Variants of a nanobody designed against Methanosphaera ThiS

The nanobody covered a mixed surface on the thiamine biosynthesis protein ThiS from Methanosphaera: a short helix, an acidic loop, neighbouring strands rich in nonpolar side chains, and the C-terminal tail. All structures and outcomes described here were computed, and none was checked by experiment.

Target sequence: MTIKLINKKDIKDIEISENTTIADILKKEEIPIETVVVKLNGDTVTEDEKVKNGDELEIIKVIYGG

Starting nanobody sequence: QWQLVESGGGLVQAGGSLRLSCTASGFTSPGVRIGWYRQTAGNEREWVAFILPRKSQFYADSVEGRFTISRDNAKNTVYLQMNSLKPEDTAVYYCAAVYVDKESGEAIQYWGQGTPVTVSS

This is the structural model for those sequences.
């Protein structure tokens, strides 16, 4: 199945298997999980969520606050 | 507004154990993750572990198998059980939480004050 991965200016479609979690995708893309949070189809979600065919996953870099 | 308050730091011999606590208040979103970082003098803060609302746990390689993060959602408290401690685990340990700001869309990580841990050889 295919999802759209949005990482700032980089937008690409990636092929993944069923039962893939967002954490699995971050590992495959070599993105350290602690440095980002994610939106799935515009909703803020956690990295243990599974993706479905046609999903849009947006990567948001964590900014250290206060 | 939210706060993060750490406790449980102290002095322990190598091979020993400590349990850190972080109590969070003012959180309004269940999607926020909470975790731990540590810092030695002159260095950047190093990620240690975080836990998700559904209790999935993630660890840095340097602590996996020795540290366990857990969460009590009823008390808004996250725990870090540190076993088999080594002198290189000596650091100030910071609780950290992340939320996404609705106006800017940015993911912002906030910190507690830190709790010092010293592991003697």
């Amino acid at each position: 199945m295919t999802i759209k991965l949005i990482n700032k200016k980089d937008i690409k479609d990636i092929e993944i298997s069923e039962n893939t979690t967002i954490a699995d995708i971050l590992k495959k893309e070599e993105i350290p999980i602690e440095t980002v949070v994610v939106k799935l189809n515009g909703d803020t979600v956690t990295e243990d969520e599974k993706v479905k065919n046609g999903d849009e996953l947006e990567i948001i870099k964590v900014i250290y606050g206060g | 507004q939210w706060q993060l308050v750490e406790s449980g730091g102290g002095l322990v011999q190598a091979g020993g154990s400590l349990r850190l606590s972080c109590t969070a208040s003012g959180f309004t979103s269940p999607g926020v993750r909470i975790g731990w970082y540590r810092q030695t003098a002159g260095n950047e803060r190093e990620w240690v572990a975080f836990i998700l609302p559904r209790k999935s746990q993630f660890y840095a390689d340097s602590v996996e198998g020795r540290f366990t993060i857990s969460r009590d959602n009823a008390k808004n408290t996250v725990y870090l059980q540190m076993n088999s401690l080594k002198p290189e685990d000596t650091a100030v340990y910071y609780c950290a939480a992340v939320y996404v700001d609705k106006e800017s869309g940015e993911a912002i990580q906030y910190w507690g004050q830190g709790t010092p841990v010293t592991v003697s050889s």

Residues were numbered sequentially along each chain, without an antibody numbering scheme. Every edit was made in the nanobody, and each step was compared with the baseline, meaning the best design up to that point.

In step 1, A107P in CDR3 gave what was expected to be a stronger binder, and it became the baseline. Alanine had rested against target Val37 and Val62, with a backbone hydrogen bond to Ile63. Proline lay against target Val37 and Ile60 without that bond. Its ring may have suited this nonpolar patch while stiffening the loop. Contacts also changed elsewhere: binder Tyr37 gained a hydrogen bond to target Tyr64, whereas binder Ser56 lost its hold on target Asp48.

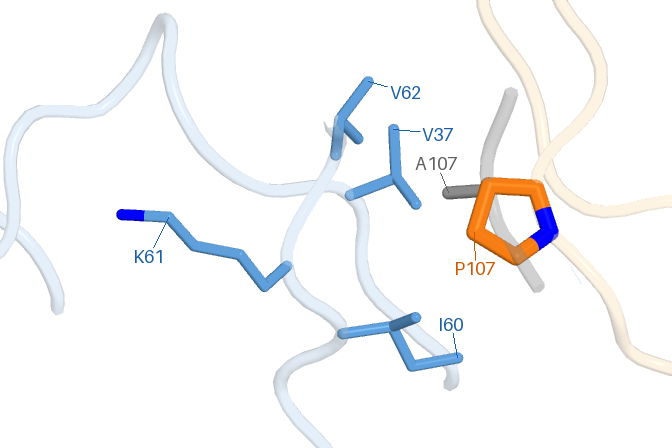
A107P is shown with the old side chain in gray, the new one in orange, and target Val37, Ile60, Lys61 and Val62 in blue. The close-ups each come from a single predicted structure, whose polar contacts are dashed; the text goes by what most predictions agree on, which may be fewer bonds.

Step 2 introduced Q109L in CDR3, and the variant was expected to be a weaker binder. Glutamine had touched target Val62 and Tyr64 and hydrogen-bonded to the Ile63 backbone. Leucine kept the Tyr64 contact and paired its backbone with target Ile63 and Gly65. However, binder Tyr37 lost target Tyr64 and binder Val98 lost target Val62, which may have outweighed the gains. Glutamine was retained.

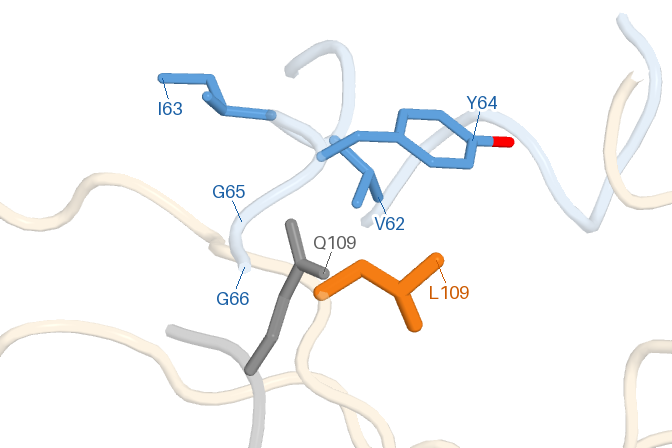
Q109L is shown beside the target tail from Val62 to Gly66.

With V100L in CDR3, step 3 was expected to bind about as well as the baseline and was not carried forward. Both side chains lay against target Val37, Lys39 and Ile60. Leucine exchanged a backbone hydrogen bond to target Thr44 for packing against that residue, apparently an even trade.

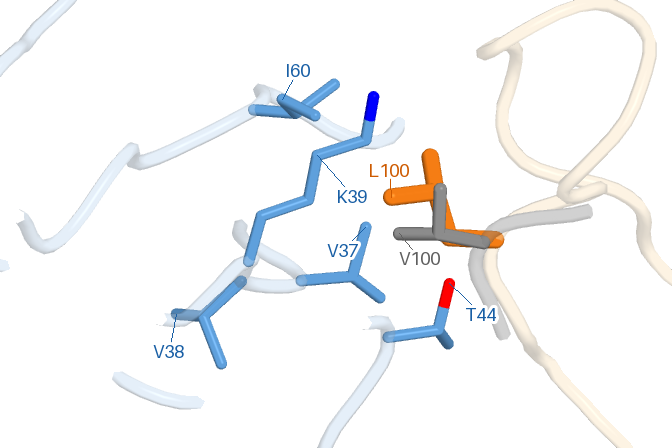
V100L is shown among target Val37, Lys39, Thr44 and Ile60.

Step 4, F58P in CDR2, was expected to yield a much weaker binder and was discarded. Phenylalanine had covered target Ala23 and Ile33, whereas the proline variant could not be placed reliably on the target. Losing the aromatic ring and distorting the local backbone were both plausible causes.

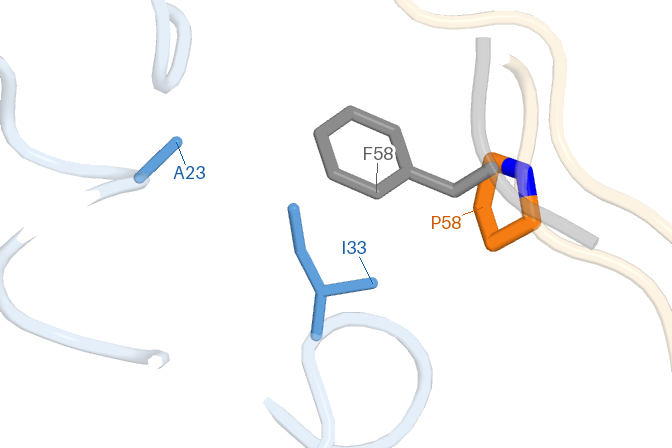
F58P is shown near target Ala23 and Ile33.

The CDR2 edit F50K in step 5 was expected to make a weaker binder, so the baseline stood. The phenyl ring had lain against Ile33 and Glu34 of the target helix. No dependable complex was obtained with lysine, suggesting that a flexible, charged chain was a poor substitute for the ring, even near acidic residues.

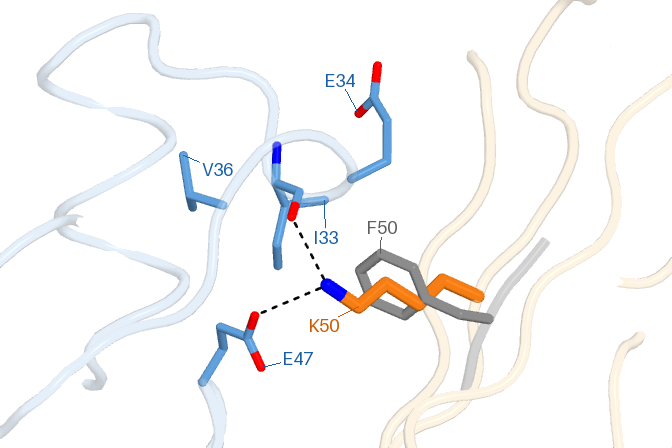
F50K is shown with target Ile33, Glu34, Val36 and Glu47.

Step 6 made F58Y, with essentially no change in expected binding. Tyrosine preserved the contact with target Ile33 but not that with Ala23. The shared aromatic ring seemed sufficient in this arrangement, and phenylalanine stayed in the baseline.

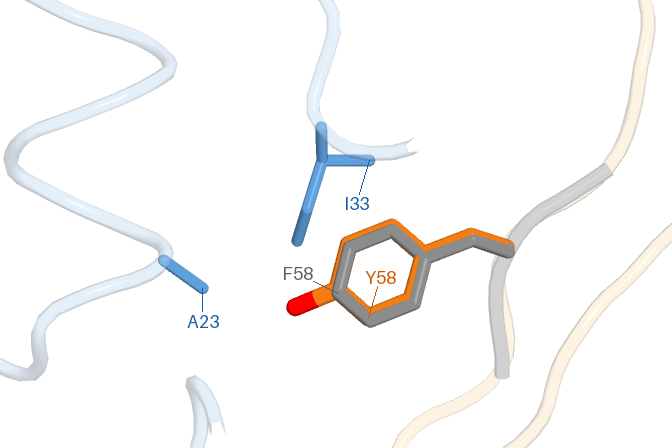
F58Y is shown alongside target Ala23 and Ile33.

Step 7 combined V32S+F50L+G105Q, one edit in each CDR, and was expected to be a weaker binder. Leucine reached target Ile33 but no longer Glu34, while binder positions 32 and 105 went from marginal contact to none that persisted. The salt bridge from binder Arg54 to target Asp48 also disappeared. Reduced coverage of the helix may have contributed, but the edits were not tested separately, and none was kept.

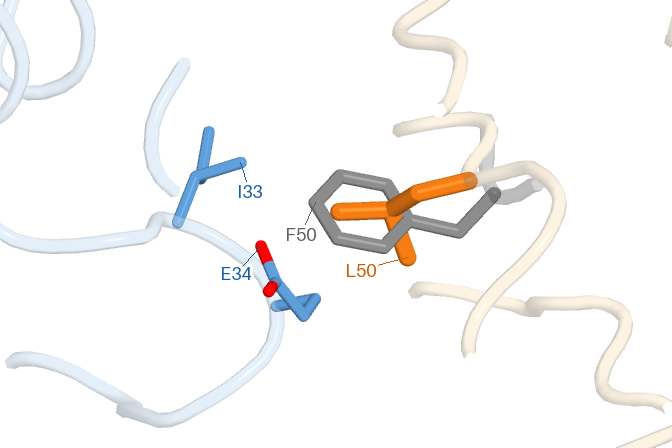
F50L is shown next to target Ile33 and Glu34.

Step 8 combined F50Y+L52Y+K102R and was expected to be a much stronger binder. In CDR2, Tyr50 retained the packing against target Ile33 and Glu34 and added hydrogen bonds to the Ile33 backbone and to Glu47. Binder Leu52 had touched target Glu47 and Asp48; its tyrosine replacement lay against Thr46 and Glu47 and also hydrogen-bonded to Glu47. In CDR3, Lys102 had only grazed target Thr44, and arginine made no lasting contact.

The tyrosines were the likely contributors, since each offered a ring for packing and a hydroxyl for the target carboxylate, although this step alone could not divide the credit. The nanobody also shifted on the target, leaving its Phe58 against target Ile33, Glu47 and Asp48. All three edits entered the baseline.

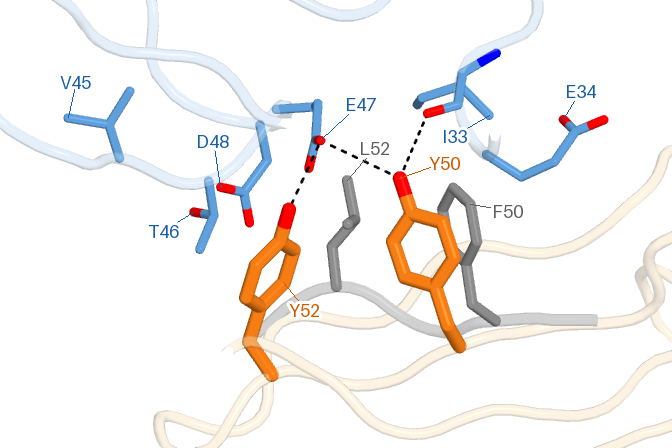
F50Y+L52Y is shown with target Ile33, Glu34 and the loop from Val45 to Asp48.

A much weaker binder was expected from F58K in step 9, which was not adopted. Lysine still touched target Ile33 and Glu47 and formed a salt bridge with Asp48. Meanwhile, binder Tyr50 lost its bond to the target Ile33 backbone, and CDR3 lost packing against target Val37 and Ile63. The charge pair apparently could not replace a ring that helped seat the wider interface.

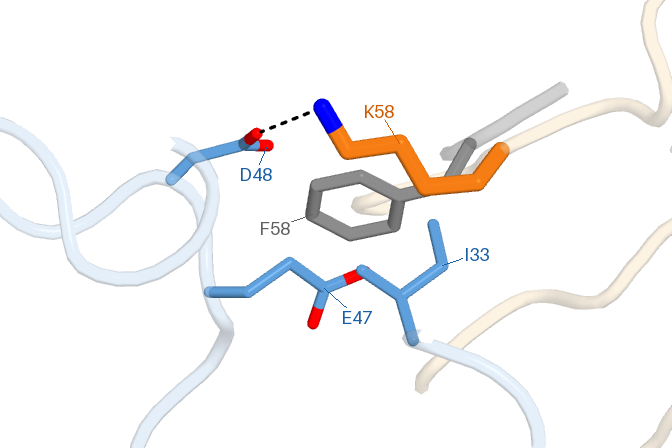
F58K is shown beside target Ile33, Glu47 and Asp48.

In step 10, the Q109W variant was expected to be a much weaker binder and was set aside. Glutamine had lain against target Tyr64, its backbone paired with Ile63 and Gly65. With tryptophan, no trustworthy binding arrangement emerged, perhaps because the indole was too bulky to fit beside the tail.

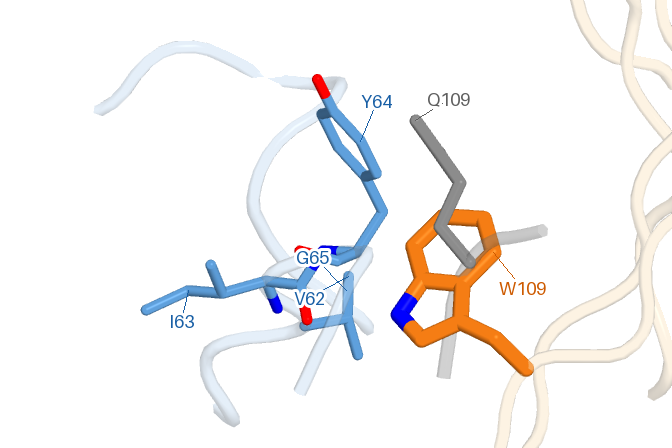
Q109W is shown along target residues Val62 to Gly65.

Step 11 repeated F58Y on the current baseline, where it was expected to give a much weaker binder. Tyrosine kept target Ile33 and hydrogen-bonded to the Asp48 backbone, but lost the packing of phenylalanine against Glu47 and Asp48. The hydroxyl tolerated in step 6 may have become an obstacle once the ring sat against the acidic loop. Phenylalanine again remained.

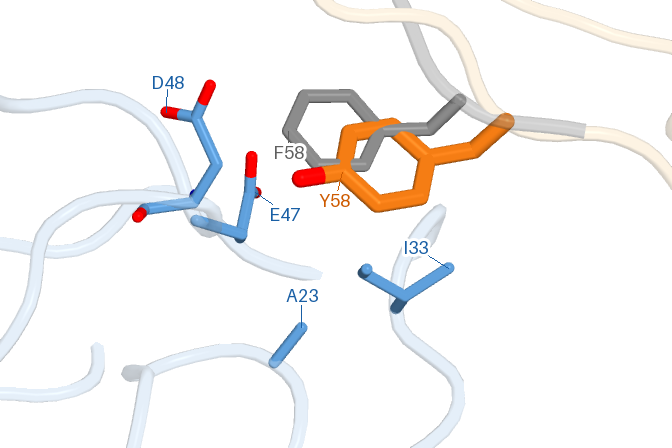
F58Y is shown with target Ala23, Ile33, Glu47 and Asp48.

Y50K, in step 12, was expected to produce a much weaker binder and was dropped. Lysine preserved both the packing and the hydrogen bond at target Ile33, and replaced the hydrogen bond to Glu47 with a salt bridge. It did not cover target Glu34, however. Together with step 5, this suggested that the broad aromatic face mattered beyond the polar contacts.

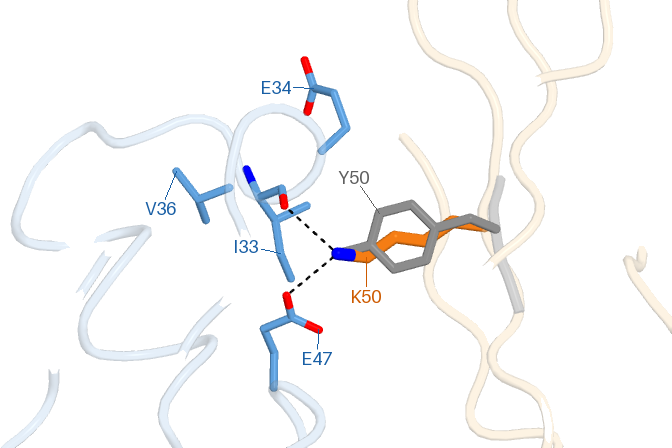
Y50K is shown among target Ile33, Glu34, Val36 and Glu47.

Step 13 altered CDR3 with P107S+Q109Y+Y110R, and the result was expected to be a much weaker binder. Binder Pro107 had covered target Val37, Ile60 and Val62, and both it and Gln109 had made backbone bonds to the tail; binder Tyr110 had no stable contact. The placement of the variant was too uncertain to assign new contacts. Disrupted pairing with the tail was a possible cause, but no single edit could be blamed, and the baseline was unchanged.

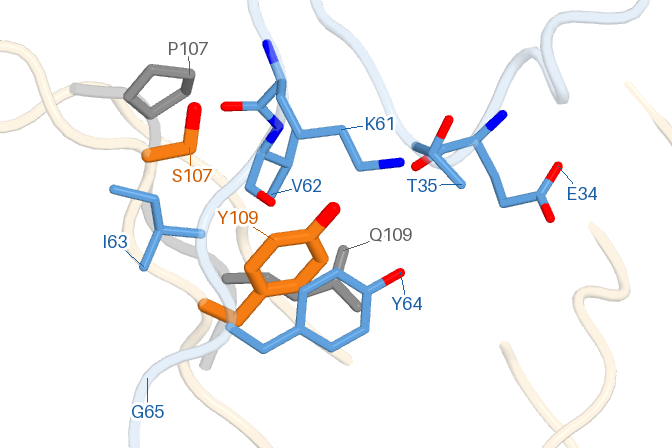
P107S+Q109Y is shown overlaid on the earlier pose, near target Glu34, Thr35 and Lys61 to Gly65.

For step 14, Y52A was expected to leave a much weaker binder. Alanine still touched target Thr46 but could neither pack against Glu47 nor hydrogen-bond to it. Binder Tyr50 and Phe58 also lost contacts, suggesting that the three rings supported one another. A salt bridge gained between binder Arg54 and target Glu49 did not compensate, and tyrosine was kept.

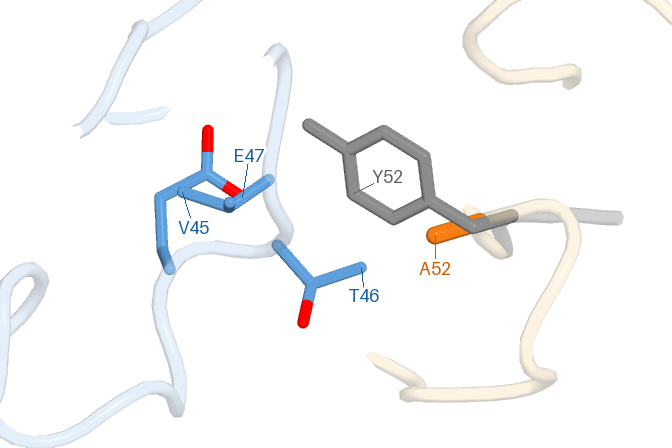
Y52A is shown beside target Val45, Thr46 and Glu47.

The F58S variant of step 15 was expected to be a much weaker binder and was not retained. Serine merely brushed target Ile33, where phenylalanine had spanned Ile33, Glu47 and Asp48. A small polar side chain was presumably unable to bridge the helix and the acidic loop.

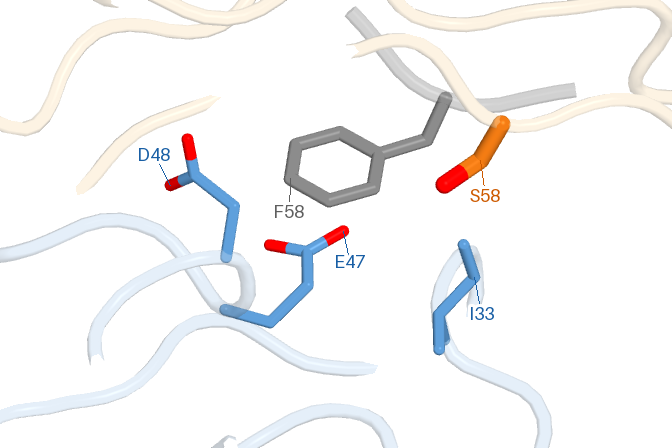
F58S is shown near target Ile33, Glu47 and Asp48.

Step 16 applied Y50F+P107A+Q109A, from which a much weaker binder was expected. Binder Phe50 still covered the helix but lacked both hydrogen bonds of the tyrosine. The alanines maintained backbone pairing with target Ile63, although position 107 lost target Ile60 and position 109 lost its bond to target Gly65. Any of these losses could have contributed, and all three edits were discarded.

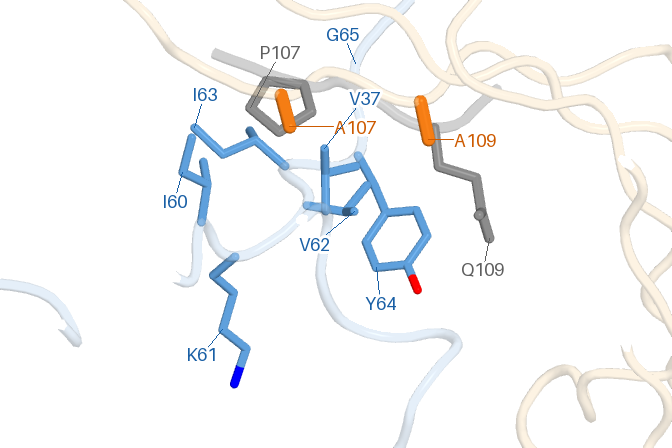
P107A+Q109A is shown with target Val37 and residues Ile60 to Gly65.

Step 17 repeated Q109L, which this time was expected to give a stronger binder and was carried forward. Like glutamine, leucine lay against target Tyr64 and paired its backbone with Ile63 and Gly65. The gains came elsewhere: binder Trp2 and Tyr110 reached target Gly66, and binder Tyr50 added packing against target Glu47. Leucine may have settled the tail better in the shifted pose, though its own contacts did not explain the reversal from step 2.

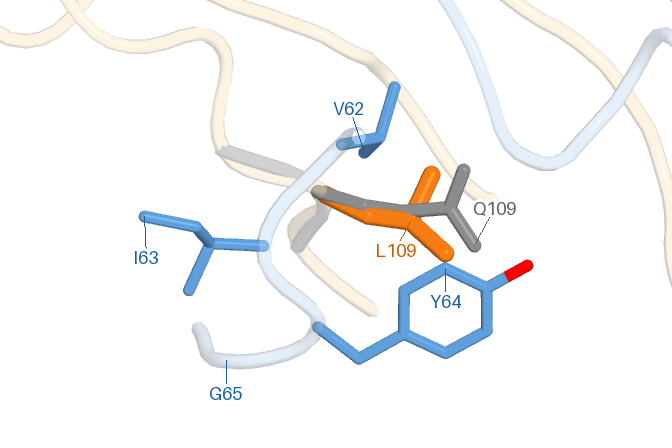
Q109L is shown against target Val62, Ile63, Tyr64 and Gly65.

In step 18, S56Y in CDR2 was expected to make a much weaker binder and was rejected. Serine had touched target Thr46 and hydrogen-bonded to Asp48. Tyrosine only rested against Asp48, and binder Tyr50 lost its packing against target Glu47. The larger side chain probably carried its hydroxyl too far out to reproduce the serine bond.

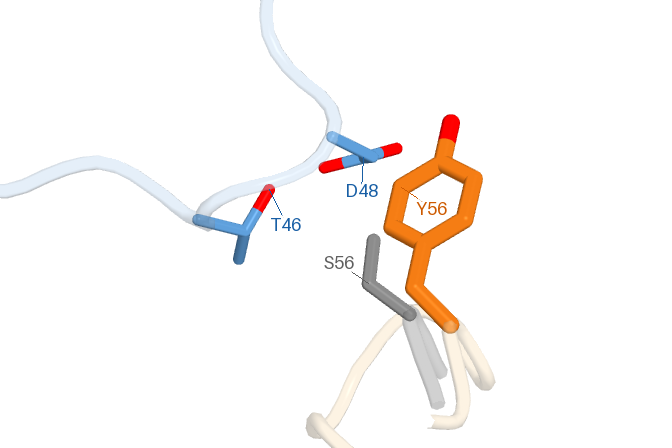
S56Y is shown next to target Thr46 and Asp48.

The best design overall came from step 17. It carried F50Y+L52Y+K102R+A107P+Q109L, had a confidently predicted interface, and was expected to be a much stronger binder than the starting nanobody.

Final nanobody sequence: QWQLVESGGGLVQAGGSLRLSCTASGFTSPGVRIGWYRQTAGNEREWVAYIYPRKSQFYADSVEGRFTISRDNAKNTVYLQMNSLKPEDTAVYYCAAVYVDRESGEPILYWGQGTPVTVSS

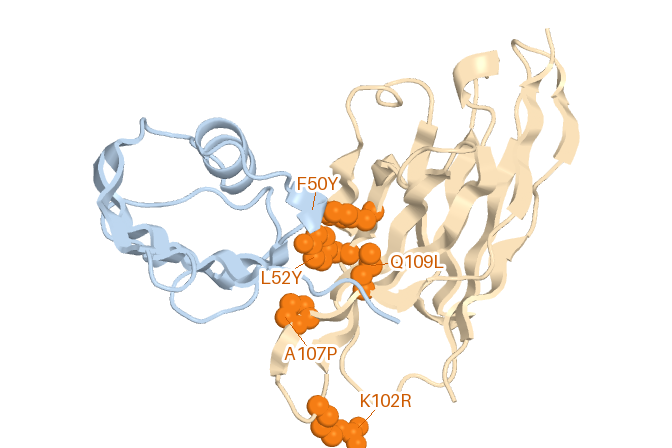
The whole final complex is shown with the target in pale blue, the binder in pale orange, and side chains that differ from the start as orange spheres.

Taken together, the predictions favored an aromatic CDR2 spanning the target helix and acidic loop. Tyrosines at binder positions 50 and 52 combined packing with hydrogen bonds to target Glu47, phenylalanine at 58 bridged target Ile33 and the loop, and a small serine at 56 bonded to target Asp48. Binder Arg33, which was never varied, added a salt bridge to target Glu47. In CDR3, the predictions favored backbone pairing with the target tail, with proline at 107 over target Val37, Ile60 and Val62. Leucine at 109, beside target Tyr64, was preferred only after the step 8 edits were in place. The predictions disfavored lysine at binder positions 50 and 58 even when it formed a salt bridge, removal of the rings at 52 or 58, tyrosine at 58 in the shifted pose, and bulky aromatic side chains at 56 or 109.